Q: The target is a bacterial RNA polymerase sigma-70 region 2 domain-containing protein: MAGHTDKEEKEFVQLLVTHQSVIRAYVISLLPGLAEAEDVIQNTNEVLWTKRESFELGTNFKAWALTTARFQVMALQQTLKKENRAPLDEDVFNLIAE

The starting binder is a nanobody, numbered sequentially: QVQLQESGGGLVQPGGSLRLSCAASGRISSNYVSSWFRQAPGKEREFVAVAQLALGLTFYADSVQGRFTVSRDDAKNTVYLQMNSLKPEDTAVYYCAIENFASRDSSYIYWGQGTQVTVSA

A model of the two together, with the target as the first chain:
């Protein structure tokens, strides 16, 4: 039986809830003025919830969550490039911790 | 605490293949992010690939998409870059980097020393 205990699941929920504003701010900073930013925020939260058992409690939740968000931003930017609506900003690929 | 060592570089003909390895010593969380960059002489360092393989997330530069693949072997604590259909413009020193999330309040990035890939006729 894999997964979190009830205590661990409550800890994860608290981490997810308390990091919502930083996740939102991060996505908006990468996608300024784009209506699709709300979809990316929602998709990010869905991935974080769906994959919650892969998160090691006691490690850096903020970094894990923002990295997940960054991948969702990259997926959107790739879609926008294919639709010729925006060039891919390669600065997003300079993800090495800053 | 974590040290990275790349290997697997060398001289190869156009159209050939190489597999680069990035072996990590020390503790890494299961959710680390791995990246590959390359730098040719006189040029800026260039992004190649980034992956969070525990979540099945990968992303590749347009110049290598479809030719390069990132994978890992958790038992060996090693990340791989499989490079197929190599071209002379792939000639560079390749660096791996790992962003490790082992600490609750911080993350650290570790870089390898690089491995030379030369693609020439």
């Amino acid at each position: 039986m894999a997964g979190h205990t009830d205590k661990e699941e409550k800890e994860f929920v608290q981490l997810l809830v308390t990091h919502q504003s930083v996740i939102r701010a991060y996505v908006i900073s990468l996608l300024p003025g784009l209506a699709e930013a709300e979809d990316v925020i929602q998709n990010t939260n869905e991935v974080l919830w769906t994959k919650r058992e892969s998160f090691e409690l006691g490690t850096n939740f903020k970094a894990w969550a923002l990295t997940t968000a960054r991948f969702q931003v990259m997926a959107l930017q790739q879609t926008l490039k294919k639709e010729n609506r925006a060039p891919l900003d390669e600065d997003v690929f300079n993800l090495i911790a800053e | 605490q974590v040290q990275l060592q790349e290997s697997g570089g060398g001289l190869v003909q156009p159209g050939g293949s190489l597999r680069l390895s990035c072996a990590a010593s020390g503790r890494i969380s299961s959710n680390y992010v791995s990246s590959w960059f390359r730098q040719a002489p006189g040029k800026e360092r260039e992004f190649v690939a980034v992956a969070q393989l525990a979540l099945g997330l990968t992303f590749y530069a347009d110049s290598v998409q479809g030719r390069f693949t990132v994978s890992r072997d958790d038992a060996k604590n090693t990340v791989y870059l499989q490079m197929n259909s190599l071209k002379p413009e792939d000639t560079a020193v390749y660096y791996c980097a790992i962003e490790n999330f082992a600490s609750r309040d911080s993350s650290y990035i570790y870089w390898g020393q690089g491995t030379q890939v030369t693609v020439s006729a």

A: All the structures and outcomes here are computed predictions, untested by experiment.

Q: Rate the binder swaps L57->I, A102->I and R104->S together: do they help, hurt or make no difference?

A: They are predicted to hurt. In CDR3, R104 forms a salt bridge with target E11 and a backbone hydrogen bond with target G58, while serine only rests against target T59. I57 keeps leucine's contact with target F71, and I102 only grazes the surface, so losing the arginine is the likeliest cost.

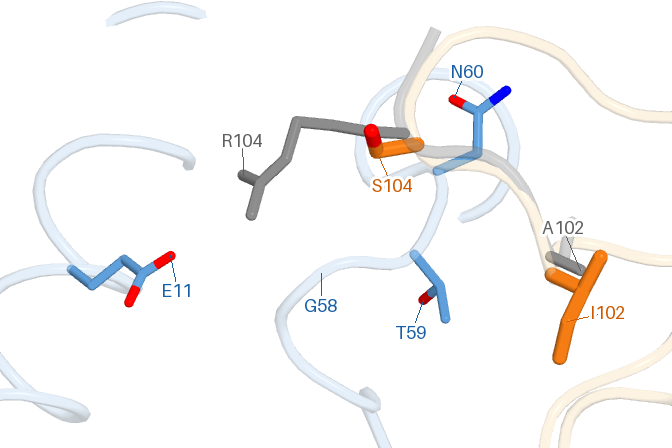
Binder swaps R104->S and A102->I near target E11, G58 and T59, with old side chains gray, new ones orange and target residues blue. Here and below, any dashes link polar atoms that lie close in one sampled model; the text follows the consensus of the predictions, so the two can differ.

Q: Would a mutant with A102->S and I109->D bind less well than the starting design?

A: Yes, less well, by prediction. These CDR3 positions lose their faint contacts with target T59 and I96, respectively. That explains little, though aspartate may be unwelcome near the nonpolar I96.

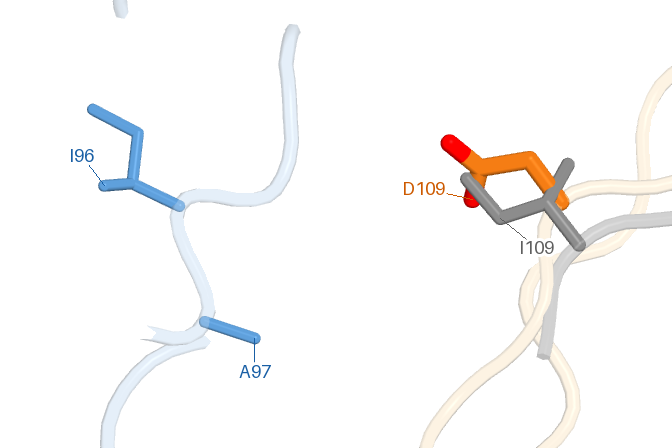
Binder swap I109->D near target I96 and A97.

Q: What do V33->K, F59->N and E99->V do to target engagement?

A: Probably weaken it greatly, and no reliable binding pose emerges. In the starting design, V33 in CDR1 sits against target T67, F59 in CDR2 covers target M74, Q78 and F93, and E99 in CDR3 brushes target L95. Removing the ring or burying a lysine could each be costly.

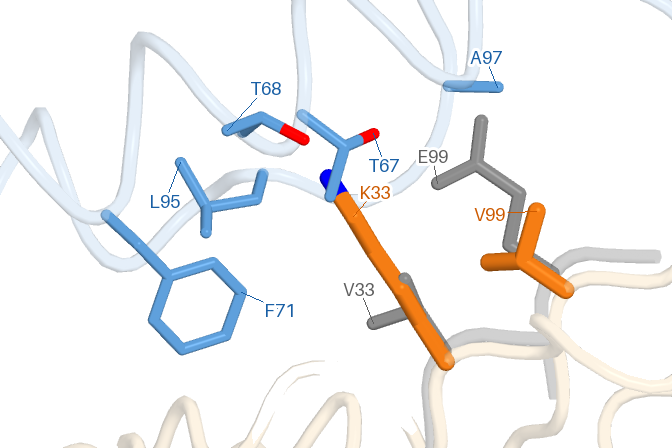
Binder swaps V33->K and E99->V, laid onto the earlier pose, near target T67, F71 and L95.

Q: Might S107->T with I109->F be expected to bind more poorly?

A: No, it should bind better, and it becomes the current lead. In CDR3, T107 hydrogen-bonds to target N60, which serine only skimmed. F109 finds no lasting contact, so threonine offers the more visible explanation, although neither swap appears alone.

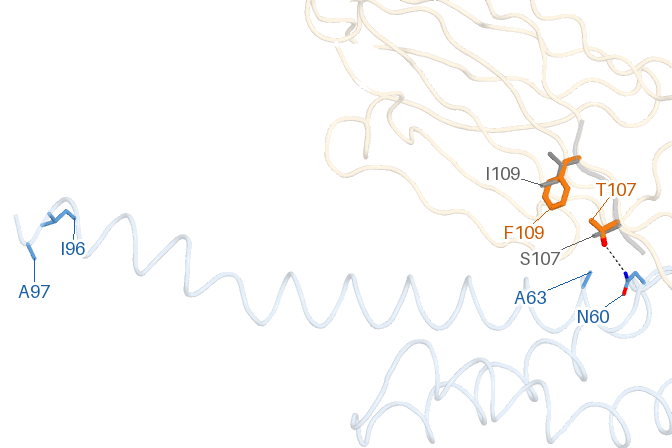
Binder swaps I109->F and S107->T near target N60, I96 and A97.

Q: How do S29->P and R104->S rate against the current lead?

A: They are predicted to hurt badly, leaving no trustworthy pose. Serine cannot reproduce R104's salt bridge to target E11. S29 has little contact with the target, but proline could distort CDR1.

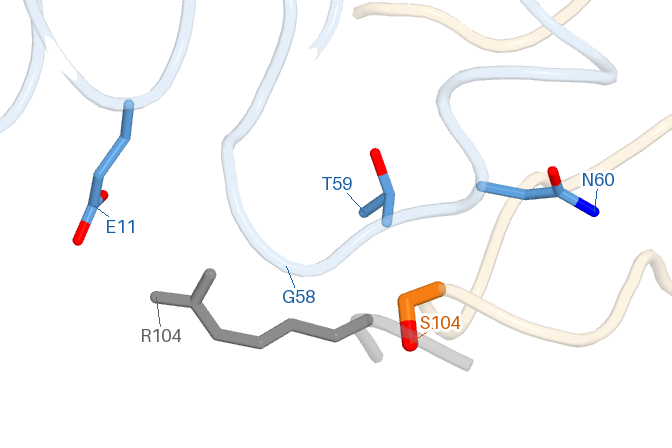
Binder swap R104->S near target E11, G58 and N60.

Q: Would S30->N, Q52->M and L55->E bind less well than the current lead?

A: No, this mutant is predicted to bind better, and all three swaps carry forward. N30 in CDR1 adds a hydrogen bond to target S54's backbone. In CDR2, flexible M52 reaches target T67 and T68 as well as F71, which glutamine already touched. Leucine at 55 lay against target K51 and W64; glutamate packs on V47 and K51 and accepts a hydrogen bond from W64, with the lysine plausibly suiting its charge. The gain comes even though binder R104 loses its salt bridge and backbone bond.

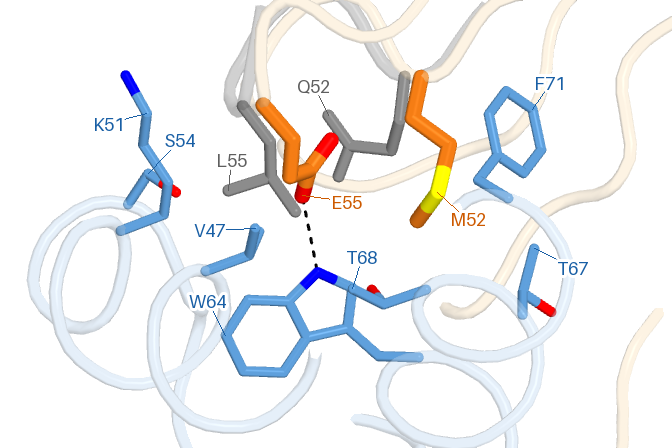
Binder swaps L55->E and Q52->M near target V47, K51, W64, T68 and F71.

Q: Predict the consequence of V33->M and D105->H.

A: Probably weaker engagement. In the current lead, V33 touches target I96; methionine meets target T67, F71 and L95 instead. Binder M52, E55 and F59 each give up a contact, suggesting that the longer side chain disturbs its neighbours. Position 105 in CDR3 only grazes target N60 either way.

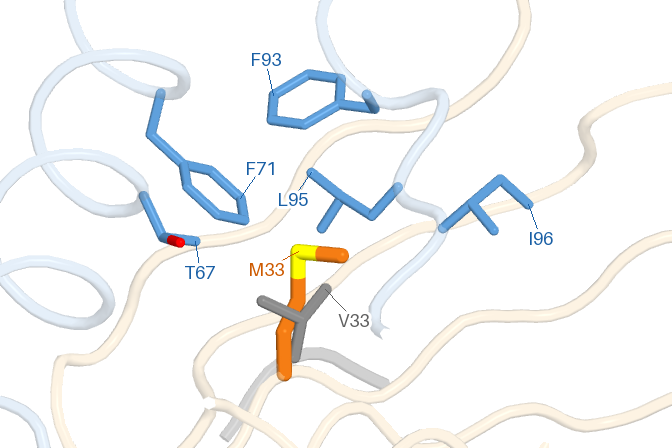
Binder swap V33->M near target T67, F71, L95 and I96.

Q: Might N31->S with E55->L bind more poorly?

A: Yes, poorer binding is expected. In CDR1, serine still hydrogen-bonds to target S54 but lacks asparagine's packing on target F55 and W64. Leucine at 55 lies against target K51, W64 and T68, yet its side chain cannot hydrogen-bond to the tryptophan. Either loss could matter.

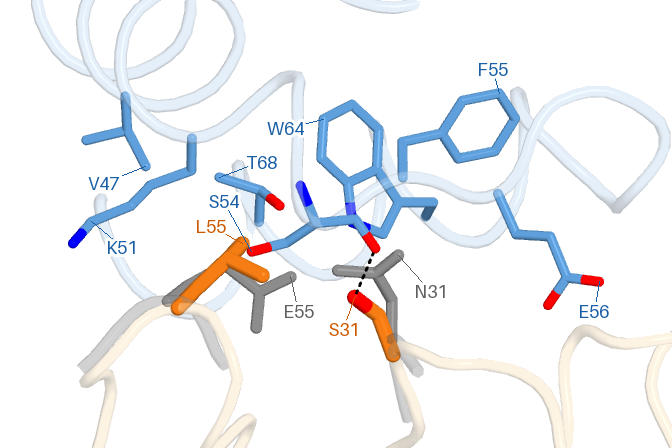
Binder swaps E55->L and N31->S near target K51, S54, F55 and W64.

Q: Do R27->N, L57->Y and S106->R help, hurt or change nothing?

A: They hurt greatly in the prediction. CDR1 loses R27's salt bridge with target E56. Y57 keeps leucine's contact with target F71 and reaches target V47, while binder E55 loses V47, possibly crowded out by the ring. Position 106 in CDR3 retains its bond to target N60, which runs through the binder's backbone.

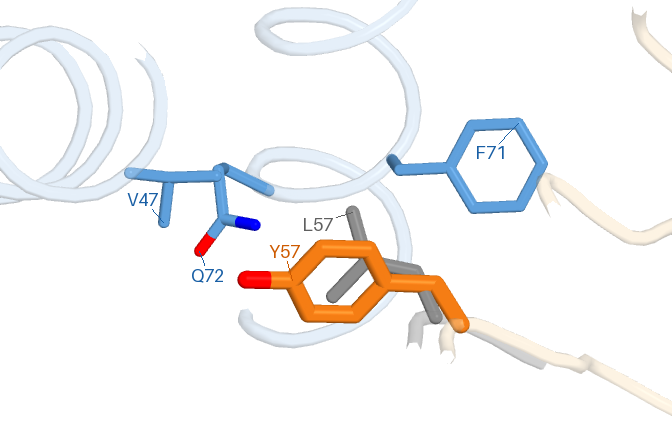
Binder swap L57->Y near target V47 and F71.

Q: Would S29->R with R104->I bind less well?

A: Yes, the predicted binding is weaker. R29 turns a faint contact into a salt bridge with target E56 and packs on target T59, but I104 only skims the G58 loop that arginine rested on. Binder D62 also ends up near the like-charged target E90. The new salt bridge apparently does not compensate.

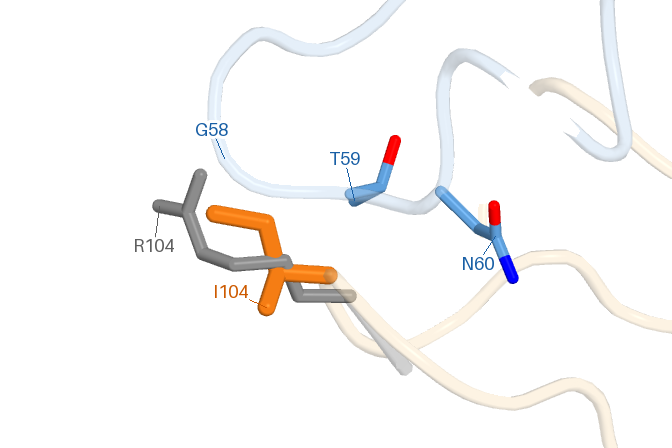
Binder swap R104->I near target G58, T59 and N60.

Q: What is the forecast for F101->M and R104->Q?

A: Probably weaker engagement. In CDR3, M101 keeps phenylalanine's backbone bond to target N60 and its packing on target A63, W64 and T67. Q104 still touches target G58 and adds T59. These contacts hardly explain the decline, though a flat ring may fit beside the tryptophan better.

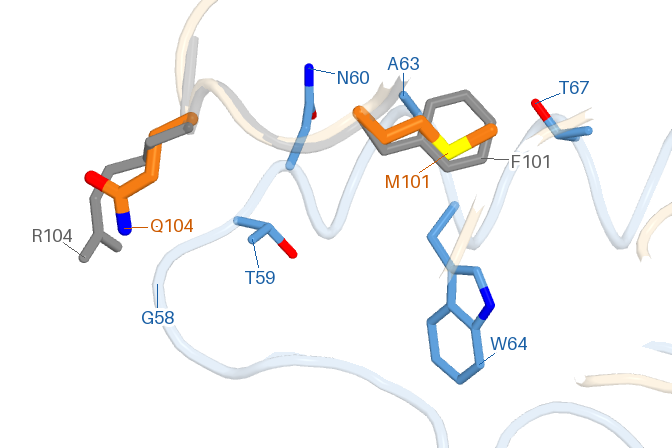
Binder swaps F101->M and R104->Q near target G58, N60, A63, W64 and T67.

Q: Might M52->L with R104->S be a poorer binder?

A: Yes, much poorer binding is expected. Leucine keeps target F71 but loses T67 and T68, suggesting that methionine's reach matters beyond its hydrophobicity. S104 trades arginine's packing on target G58 for a backbone hydrogen bond, and may share the blame.

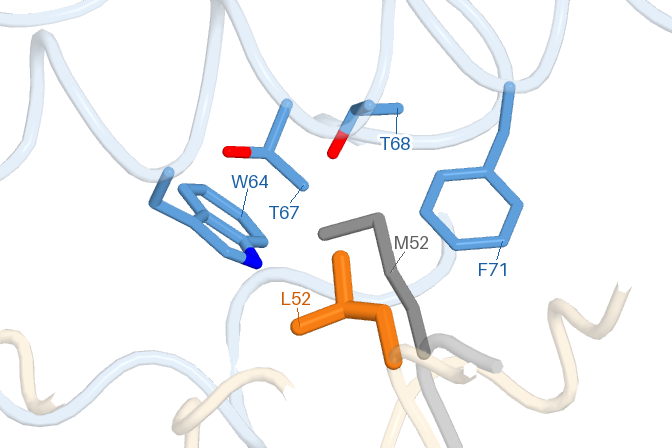
Binder swap M52->L near target T67, T68 and F71.

Q: How would you rate E99->R with F109->S?

A: They are predicted to help, and this mutant becomes the current lead. Where glutamate only brushed the target, R99 hydrogen-bonds to target L95's backbone and lies along I96. F109 had settled against target I96 and A97; serine instead hydrogen-bonds to I96's backbone. Binder framework residues F37 and R45 also gain packing on target F93. Both swaps supply donors that plausibly help secure the target's C-terminal segment.

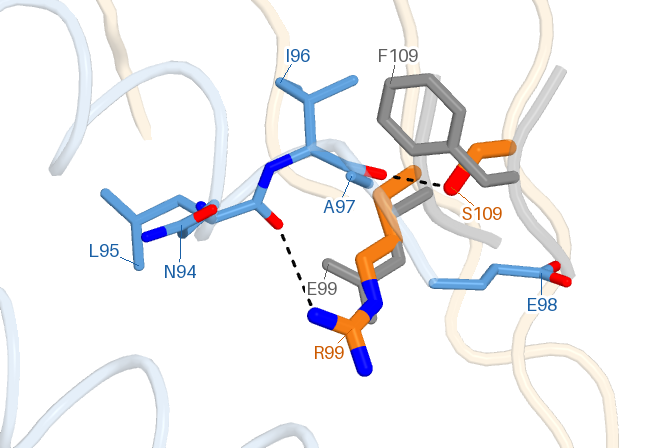
Binder swaps E99->R and F109->S near target L95, I96 and A97.

Q: Would M52->Q with E55->L bind less well than the current lead?

A: Yes, far less well, by prediction. Restoring these starting residues gives up position 52's packing on target T67 and T68 and position 55's hydrogen bond to target W64. Binder R104's salt bridge and backbone bond, which the current lead has regained, disappear too. The result supports M52 and E55 as a pair without separating them.

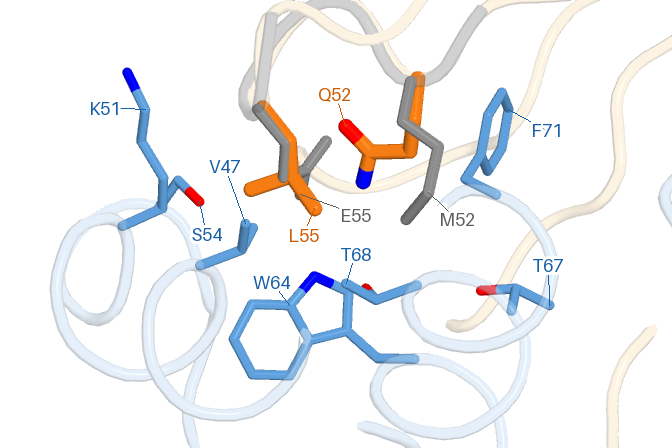
Binder swaps E55->L and M52->Q near target K51, W64, T67, T68 and F71.

Q: Predict the effect of S29->R and V33->L.

A: Probably weaker engagement. R29 again forms a salt bridge with target E56, and L33 adds target T67 and L95 to valine's contacts with F71 and I96. However, binder N30 loses its bond to target E56, and framework F47 loses target A86 and P87. The added bulk may shift the fit.

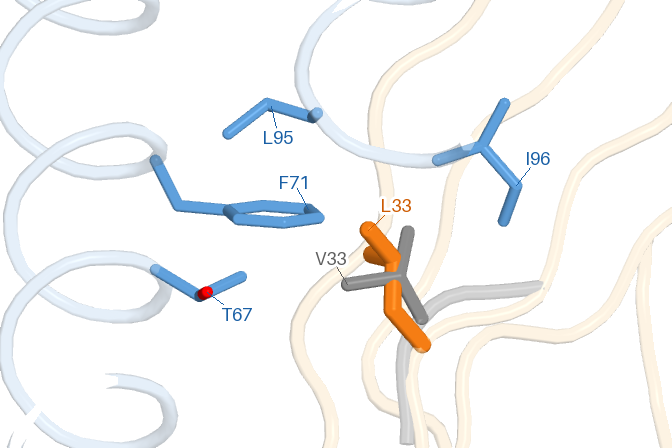
Binder swap V33->L near target T67, F71, L95 and I96.

Q: Might N31->Y, M52->L and A102->L bind more poorly?

A: Yes, far poorer binding is expected, with no dependable pose. Tyrosine may be too large where N31 nestles against target F55 and W64, and leucine at 52 previously fell short of target T67 and T68. A102 hardly touches target T59, so the role of its swap is unclear.

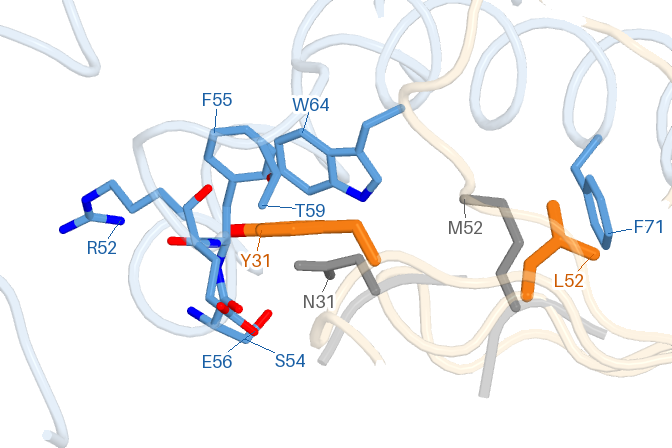
Binder swaps M52->L and N31->Y, laid onto the earlier pose, near target F55, W64 and F71.

Q: Do E55->L and S103->E help, hurt or make no difference?

A: They are predicted to hurt greatly. Leucine stays against target K51 and W64 but loses V47 and the hydrogen bond to W64. In CDR3, E103 loses serine's backbone bond to target N60. Binder V33 and S35 also lose target I96, so the disruption seems to spread.

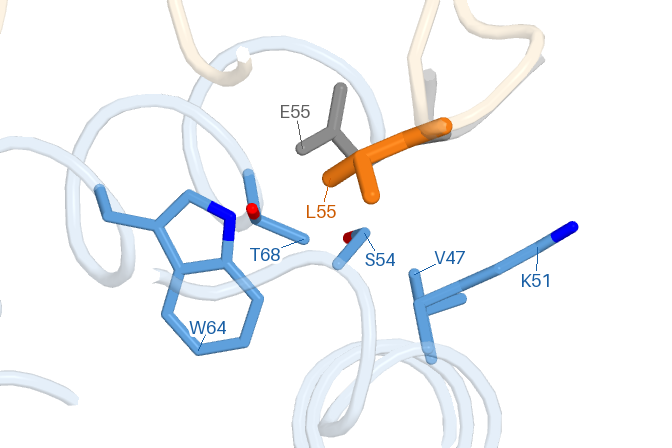
Binder swap E55->L near target V47, K51 and W64.

Q: Which design comes out best overall?

A: The one carrying S30->N, Q52->M, L55->E, E99->R, S107->T and I109->S, which is predicted to bind far better than the start, with a confidently modelled interface: QVQLQESGGGLVQPGGSLRLSCAASGRISNNYVSSWFRQAPGKEREFVAVAMLAEGLTFYADSVQGRFTVSRDDAKNTVYLQMNSLKPEDTAVYYCAIRNFASRDSTYSYWGQGTQVTVSA

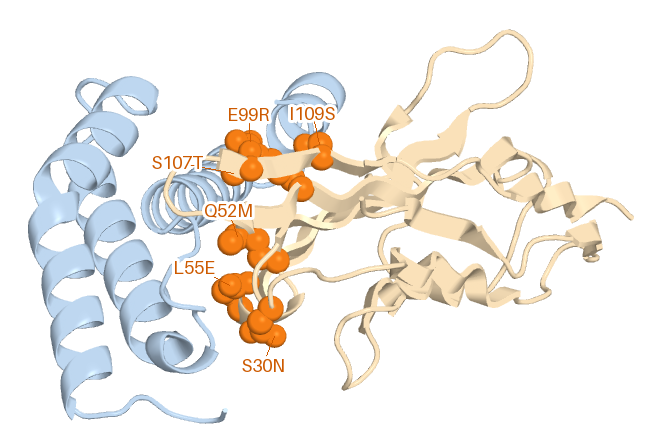
The whole final complex, with the target pale blue, the binder pale orange and side chains that differ from the start as orange spheres.

Q: What does this target want from a binder?

A: The predictions favor close nonpolar packing bordered by hydrogen bonds, although the swaps come in groups, so individual preferences are inferred. The target's helical surface from W64 to Q78 suits a compact valine at binder position 33, a long methionine at 52, leucine at 57 and aromatic rings at 59 and 101. Binder position 55 favors glutamate, beside target K51 and bonded to W64.

The target's S54 to N60 stretch suits asparagines at binder positions 30 and 31, threonine at 107, and backbone bonds from binder F101, S103, R104 and S106. Arginine at 104 can also reach target E11. The target's C-terminal segment favors donors at binder positions 99 and 109, with framework F37, R45, F47 and W111 covering its nonpolar side chains.

The predictions argue against enlarging binder positions 31, 33 or 57, shortening 52, putting leucine at 55 or replacing R104. Extra contacts at one position can coincide with weaker predicted binding when others slip elsewhere.